# Fitting a nanobody to an FHA domain-containing protein

A surface that mixes hydrophobic and charged residues asks a binder to cover the former without burying the latter unpaired. This site, on an FHA domain-containing protein from Alphaproteobacteria, posed that problem: valine, isoleucine and phenylalanine lay beside aspartates, glutamates and arginines.

Target sequence: MGLSRIVLRLARNPGYPQGDDRRGYVIVAPLGHDGKIDVEQWRRHRELCTVIRFDPDPDMRADGVLTHRGSHWRFHYDEAHEGPDEGGYHLQDHVFRPGEYVTINDHGVTSLTFIVSEVTRYRPPPT

Starting nanobody (VHH): QVQLVESGGGLVQPGGSLRLSCAASGFTFSSYSMTWVRQAPGKGPEWIATIFIADFTLYDDSTKGRFTISRDNAKNTLYLQMTSLKPEDTALYYCAKFYNRGGRRILLNPKYRGPGTQVTVSS

Here is the predicted structure of the unmutated complex.
């Protein structure tokens, strides 16, 4: 089983006419040969599949886990139920290769597009 | 319970270098993102750098290129290498454990930070 480290950076959006490389996500997930997240490998290794939101504003930073509900991947940051998870996407529609685009929806209110800037093999540290 | 102890501070002349260490215990160090923050007298806390899990780093613009955050998971230790130090870098430097959701609450919450180590840059 192989985990990948995926870096997403904010692409061009309303309010960000040139995107912003300082805003984005780092996702650790098992990718299949098609560049999509392998749901079965994720299910077996959930605790290793992490998500970081990074931002110049410290209040916008978060650590969490990648979860799957229905047909959508979600970023879960609220271990104490302090707020909602960020929005979901169809798993089968997302290819994680450099140059691909991913849209993240926050409960239907805000939708921002990110570009996959890096995908590398990841070995989690021993527990 | 989280325990963080900073060390390596001291008096240094402008242009000098210091390496700060943060010894961690009471949690699985390698599973959490870690942050350096500083606070000068009469000012609010200022974020310096974060090393996220999966070895992703982010720096404040004012120290970018002069300061380097790193970690040694085998030693449960976080580092801040500082070079080209200036009098305005004089502050109490803290490390902090990142949890769940970040922000200024983590910077201010003593449960998730150490007591700090003083850095004084003066002739």
């Amino acid at each position: 089983m192989g985990l990948s480290r995926i870096v997403l950076r904010l692409a061009r959006n309303p309010g960000y006419p040139q995107g912003d490389d300082r805003r984005g996500y780092v996702i650790v997930a098992p990718l299949g040969h098609d560049g999509k997240i392998d749901v079965e490998q994720w299910r077996r290794h959930r605790e290793l599949c992490t998500v970081i939101r990074f931002d110049p504003d410290p209040d916008m930073r978060a650590d969490g886990v990648l979860t799957h509900r229905g047909s959508h991947w979600r970023f879960h940051y609220d271990e104490a139920h302090e707020g909602p998870d960020e929005g979901g996407y169809h798993l089968q529609d997302h290819v994680f290769r450099p140059g691909e685009y991913v849209t993240i929806n926050d409960h239907g209110v805000t939708s921002l597009t990110f570009i996959v800037s890096e995908v590398t093999r990841y070995r989690p540290p021993p527990t | 319970q989280v325990q963080l102890v900073e060390s390596g501070g001291g008096l240094v002349q402008p242009g000098g270098s210091l390496r700060l260490s943060c010894a961690a215990s009471g949690f699985t160090f390698s599973s959490y993102s870690m942050t350096w923050v500083r606070q000068a007298p009469g000012k609010g806390p200022e974020w310096i750098a974060t090393i996220f899990i999966a070895d992703f780093t982010l720096y404040d613009d004012s120290t970018k290129g002069r300061f380097t955050i790193s970690r040694d998971n085998a030693k449960n230790t976080l580092y801040l290498q500082m070079t080209s130090l200036k009098p305005e870098d004089t502050a109490l430097y803290y490390c902090a454990k990142f949890y769940n959701r970040g922000g200024r609450r983590i910077l201010l919450n003593p449960k998730y930070r150490g007591p700090g180590t003083q850095v004084t840059v003066s002739s």

Residues are numbered sequentially along each chain, not by an antibody scheme. All structures and outcomes here came from computed models judged at the interface, and none was measured.

At the start, the binder's CDR2 loop covered target V26, T50, I52 and F54. Binder S33 in CDR1 hydrogen-bonded to target D63, while CDR3 lay along the charged stretch from target D57 to D63. This sequence was the first running best.

## Design 1: S31I and F98A

With S31I in CDR1 and F98A in CDR3, the nanobody was predicted to bind more weakly than the start. Binder S31 had no consistent partner, whereas F98 had rested against target R61, A62 and D63. The variant could not be placed reliably, and this design alone could not separate the two edits.

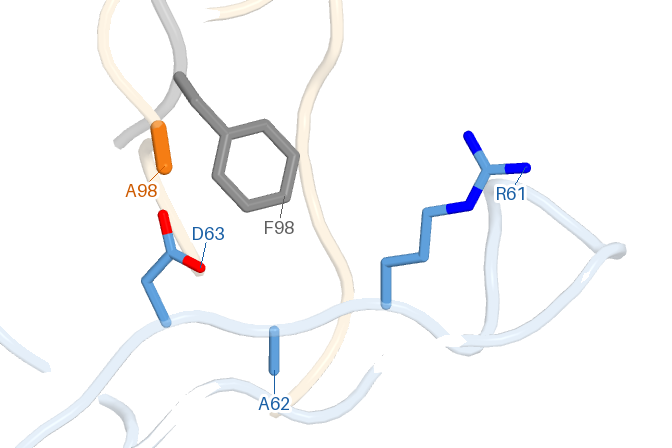
Binder edit F98A beside target R61, A62 and D63, with the old side chain gray, the new one orange and target residues blue. Here and below, any dashes link polar atoms that lie close in one sampled model; the text follows the consensus of the predictions, so the two can differ.

## Design 2: F56I

F56I, in CDR2, scored below the start. The binder's phenylalanine had lain against target V26 and F54, and with isoleucine the binding orientation became uncertain. Both side chains are hydrophobic, so the ring's reach and flat face were probably what suited this patch.

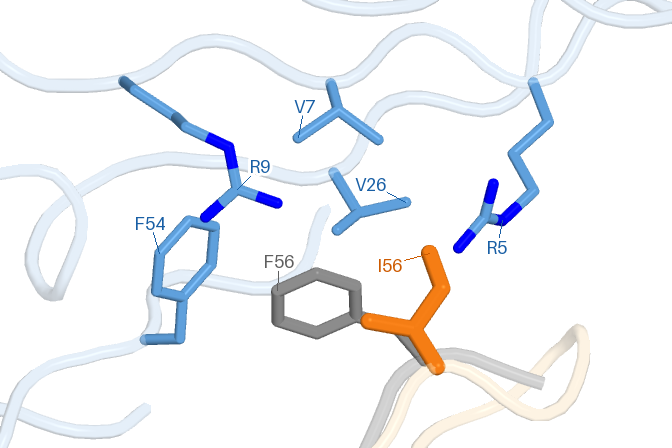
F56I, laid onto the earlier design's pose, near target R5, V26 and F54.

## Design 3: F98A

F98A alone was disfavored by the calculation, and the start remained the running best. A methyl group replaced the ring that had covered target R61, A62 and D63, and no dependable complex emerged. Even charged residues offer backbone and aliphatic surface to a ring, and uncovering it may also have accounted for design 1.

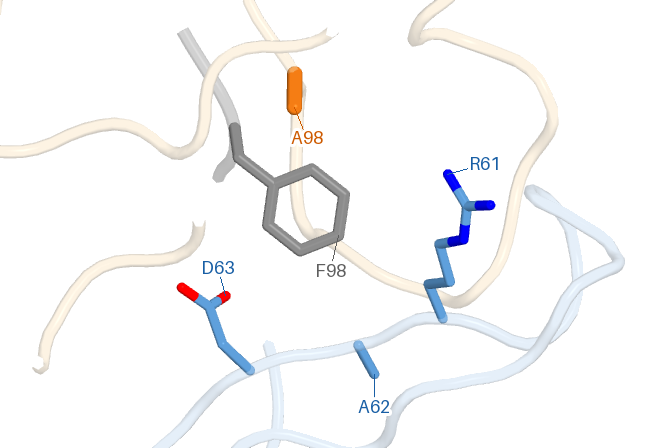
F98A next to target R61, A62 and D63.

## Design 4: R105V

R105V, in CDR3, was predicted to bind far more tightly and became the running best. Neither side chain held a lasting contact with the target. Elsewhere, binder F52 left target F54, and binder R104 lost its salt bridge to target D57 and its backbone hydrogen bond to target D59.

These contacts did not explain the gain. Possibly a compact, uncharged residue let the arginine-rich loop adopt a more suitable shape.

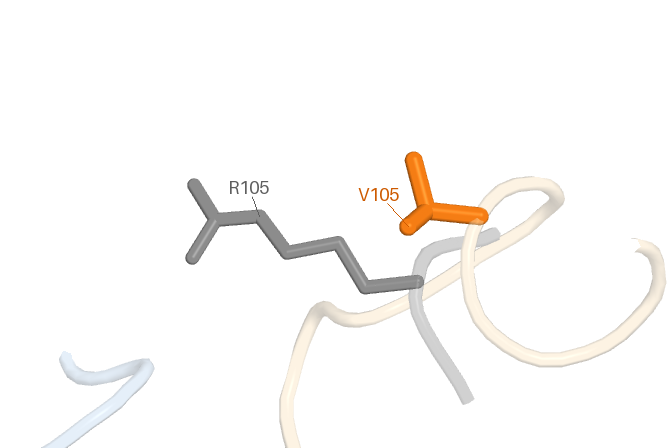
R105V, with no target residue near enough to be drawn.

## Design 5: F56I

Added to R105V, F56I scored far below the running best. Here the binder's ring had touched target V26, I52 and F54, and isoleucine again left the placement unresolved. Losses in two backgrounds strengthened the inference that these strand residues suited an aromatic partner.

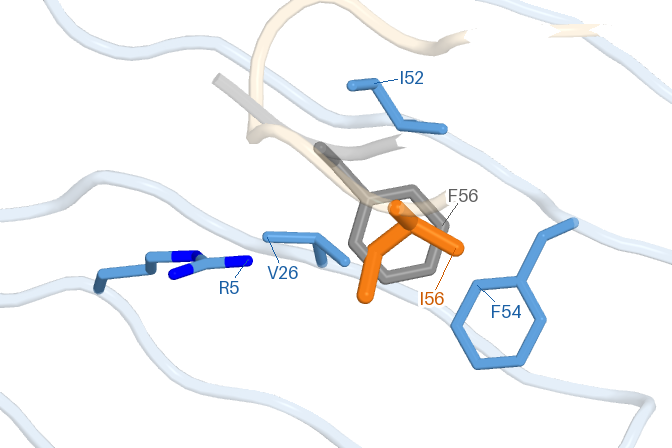
F56I among target R5, V26, I52 and F54.

## Design 6: F52V and N100S

Pairing F52V in CDR2 with N100S in CDR3 made binding much less likely, by the model. Binder F52 had contacted target I52 and D63, while binder N100 had touched target A62 and hydrogen-bonded to the D63 backbone. The variant had no trustworthy binding geometry, and either shortened side chain could have been responsible.

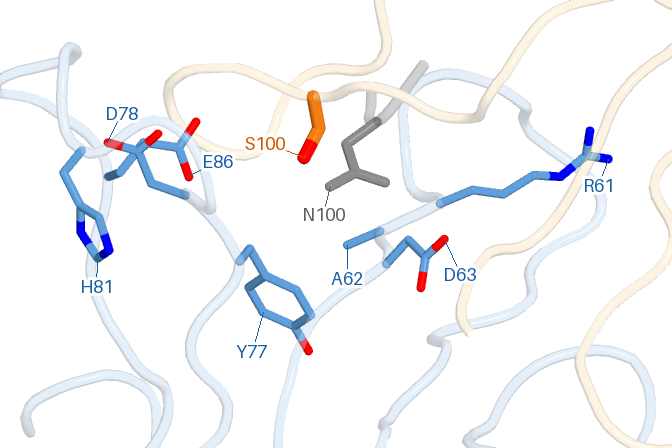
N100S with surrounding target residues, including R61, A62, D63 and Y77.

## Design 7: F52L and L58D

The CDR2 edits F52L and L58D were strongly disfavored by the calculation. Binder F52 had met target I52 and D63, and binder L58 had leaned on target R61, but the variant could not be positioned with confidence. Aspartate can pair with arginine, yet burying it costs hydration. That cost, the missing ring or both may have mattered.

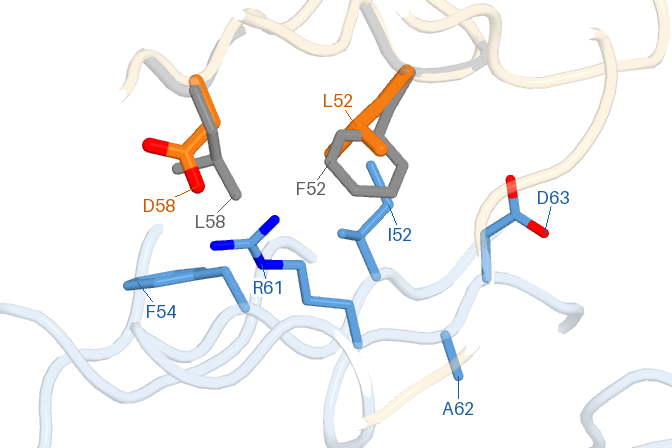
F52L and L58D, laid onto the earlier design's pose, near target I52, F54, R61 and D63.

## Design 8: F52M

F52M was predicted to bind far more weakly than the running best. Methionine kept the contact with target I52 but traded target D63 for F54, and the nanobody shifted. Binder W47 and N100 reached target P58 and Y77, respectively, while binder R101 and G103 lost backbone hydrogen bonds to target R61 and D59. A flexible chain apparently could not stand in for the rigid ring, consistent with designs 6 and 7.

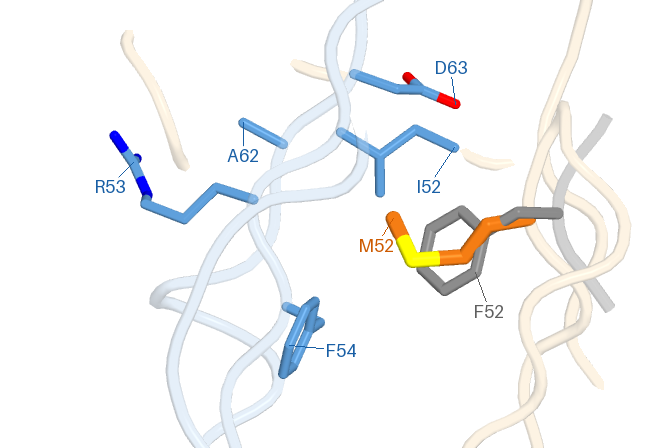
F52M beside target I52, R53, F54, A62 and D63.

## Design 9: A54S

A54S, in CDR2, scored far below the running best, which still carried only R105V. The binder's alanine had hydrogen-bonded through its backbone to target R5, and with serine the model found no convincing arrangement. Serine has the same backbone, so that bond did not explain the result. Its hydroxyl may have been poorly accommodated in largely nonpolar surroundings.

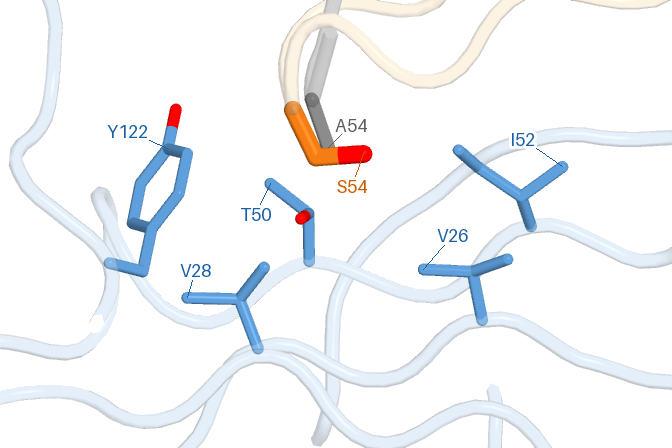
A54S near target V26, V28, T50, I52 and Y122.

## Design 10: N100R

N100R, in CDR3, was favored by the calculation and joined R105V in the running best. Like asparagine, arginine touched target A62, but it hydrogen-bonded to the target backbone at D59 and R61 instead of D63.

As the nanobody repositioned, binder S30 met target P125 and binder R104 formed a salt bridge with target D59, although the backbone bonds from binder R101 and G103 were lost. Arginine's length and multiple hydrogen-bond donors seemingly outweighed those losses and the nearby positive charge of target R53.

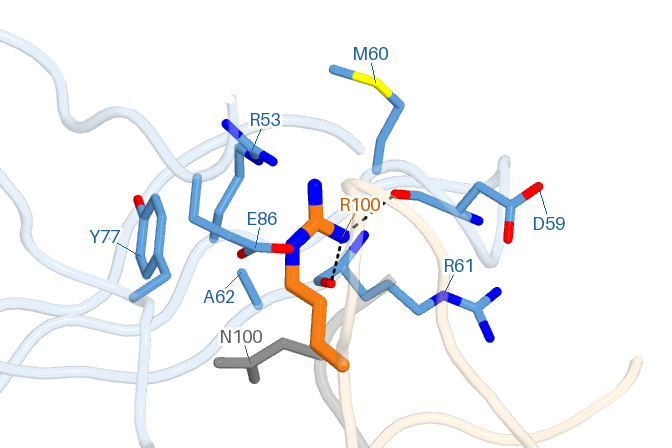
N100R with target residues including R53, D59, R61 and A62.

## Design 11: S33H

With S33H in CDR1, the nanobody was far less likely to bind, by the model. Serine had hydrogen-bonded to target D63, whereas histidine gave no reliable complex. Histidine can also form hydrogen bonds, so the likely difficulty was fitting its ring where a small hydroxyl had sat.

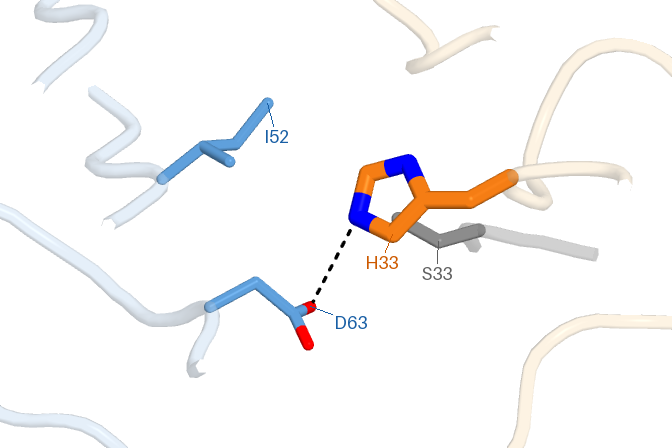
S33H beside target I52 and D63.

## Design 12: K97E

The charge reversal K97E, at the base of CDR3, was predicted to bind much more weakly. Neither residue consistently touched the target, so direct contacts offered no explanation. Lysine may have supported the loop's shape or complemented the target's acidic residues from a distance.

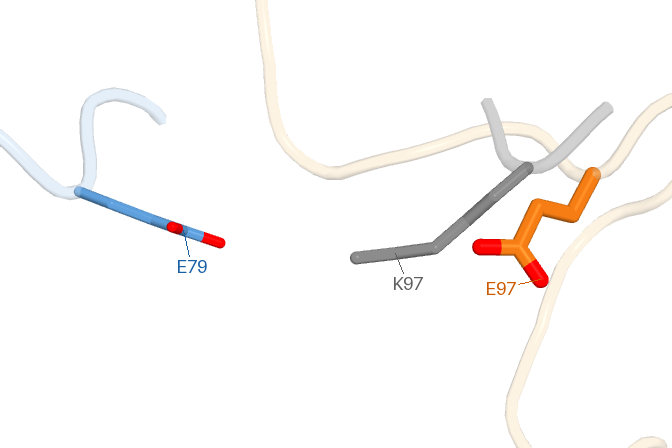
K97E shown with target E79.

## Design 13: Y32S and I53T

Together, Y32S in CDR1 and I53T in CDR2 scored above the running best, and both were carried forward. Binder position 32 had no regular partner before or after. Binder I53 had pressed against target T50 and I52, which threonine only grazed.

Meanwhile, binder D55 gained a backbone hydrogen bond to target R5, and binder F56 gained contact with target I52. Smaller side chains may have let CDR2 settle better, but neither edit could be credited alone.

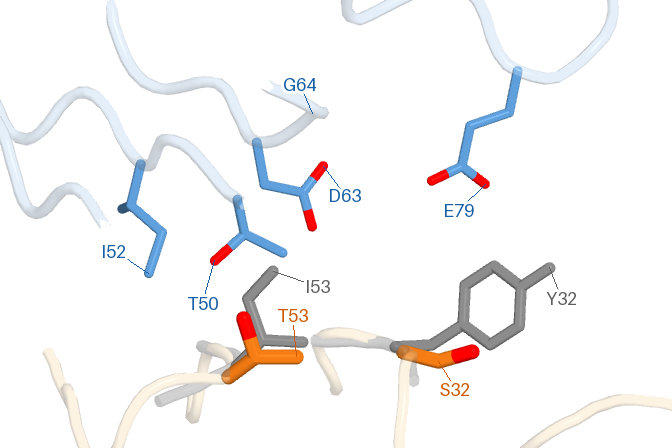
I53T and Y32S with target T50, I52, D63, G64 and E79.

## Design 14: F98Y and R101Y

The calculation strongly disfavored the CDR3 pair F98Y and R101Y. Binder Y98 retained only target D63 of phenylalanine's partners, losing R61 and A62. Binder Y101 kept arginine's contact with target E82 and added G83.

Binder Y99 gained a hydrogen bond to target E82, but binder R100, R104 and V105 all lost interactions with target D59. Either tyrosine might have drawn the loop away from that aspartate.

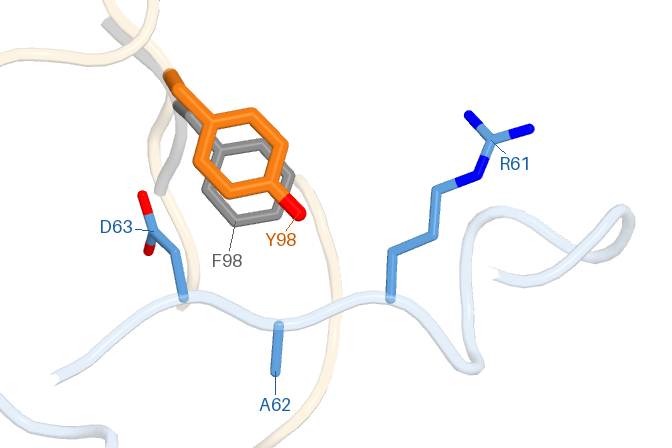
F98Y alongside target R61, A62 and D63.

## Design 15: V105Y

V105Y made the nanobody less likely to bind, by the model. In the running best, binder V105 hydrogen-bonded through its backbone to target D59. Tyrosine instead lay against target P58, while binder L58 and R104 lost contact with target F54 and D59, respectively. Valine had now outscored both arginine and tyrosine, suggesting that this position suited a compact side chain.

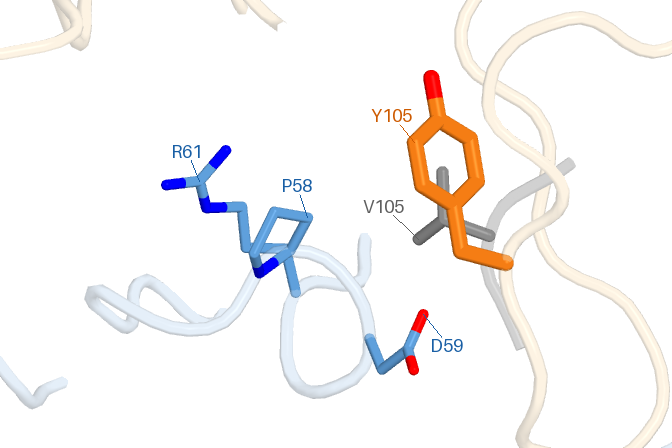
V105Y near target P58, D59 and R61.

## Design 16: R101E

R101E, in CDR3, scored about level with the running best and was not kept. Arginine had touched target E82, whereas glutamate touched target A80, and binder R100 gained a salt bridge to target E79. The changes may have offset one another, or charge here may have mattered little.

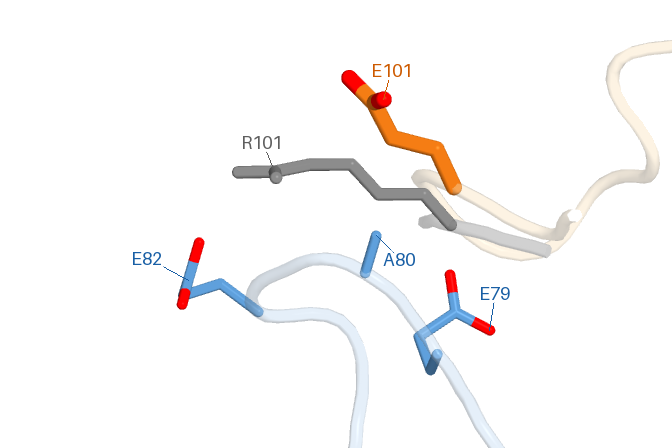
R101E beside target E79, A80 and E82.

## The final sequence: Y32S, I53T, N100R and R105V

Design 13 was the best overall. Its interface was modelled with confidence, and it was predicted to bind far more tightly than the start.

Final nanobody: QVQLVESGGGLVQPGGSLRLSCAASGFTFSSSSMTWVRQAPGKGPEWIATIFTADFTLYDDSTKGRFTISRDNAKNTLYLQMTSLKPEDTALYYCAKFYRRGGRVILLNPKYRGPGTQVTVSS

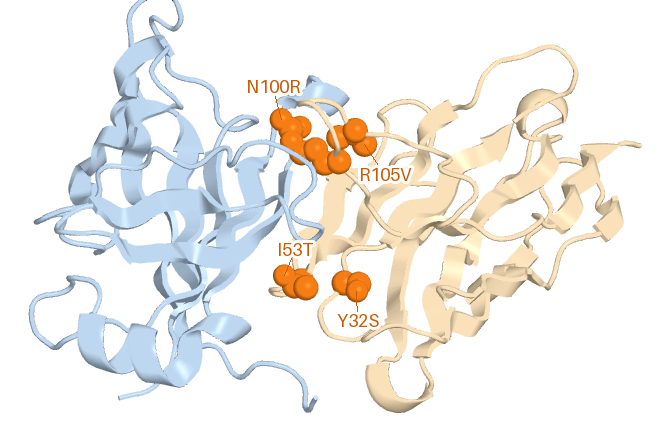
The whole final complex, with the target pale blue, the binder pale orange and side chains that differ from the start as orange spheres.

## What this target wanted from a binder

On the target's hydrophobic strands, the predictions favored phenylalanines at binder positions 52 and 56, covering target V26, I52 and F54. Alanine was preferred to serine at binder position 54, whose backbone joined that of D55 in bonding to target R5. Binder S32 and T53 were favored as a pair. Binder W47 and L58 contacted target R61, though neither was varied alone.

Along the charged stretch, the predictions favored a small hydrogen-bonding serine at binder position 33 for target D63, and phenylalanine at 98 over target R61 to D63. They also favored a long donor, arginine, at binder position 100 to reach the target backbone, and a compact valine at 105, whose backbone bonded to target D59.

Charge reversal was tolerated at binder position 101. The changes to avoid, by these predictions, were replacing the interface phenylalanines with nonaromatic residues, enlarging binder positions 33, 54 or 105, making position 97 acidic, and loosening CDR3's contacts with target D59.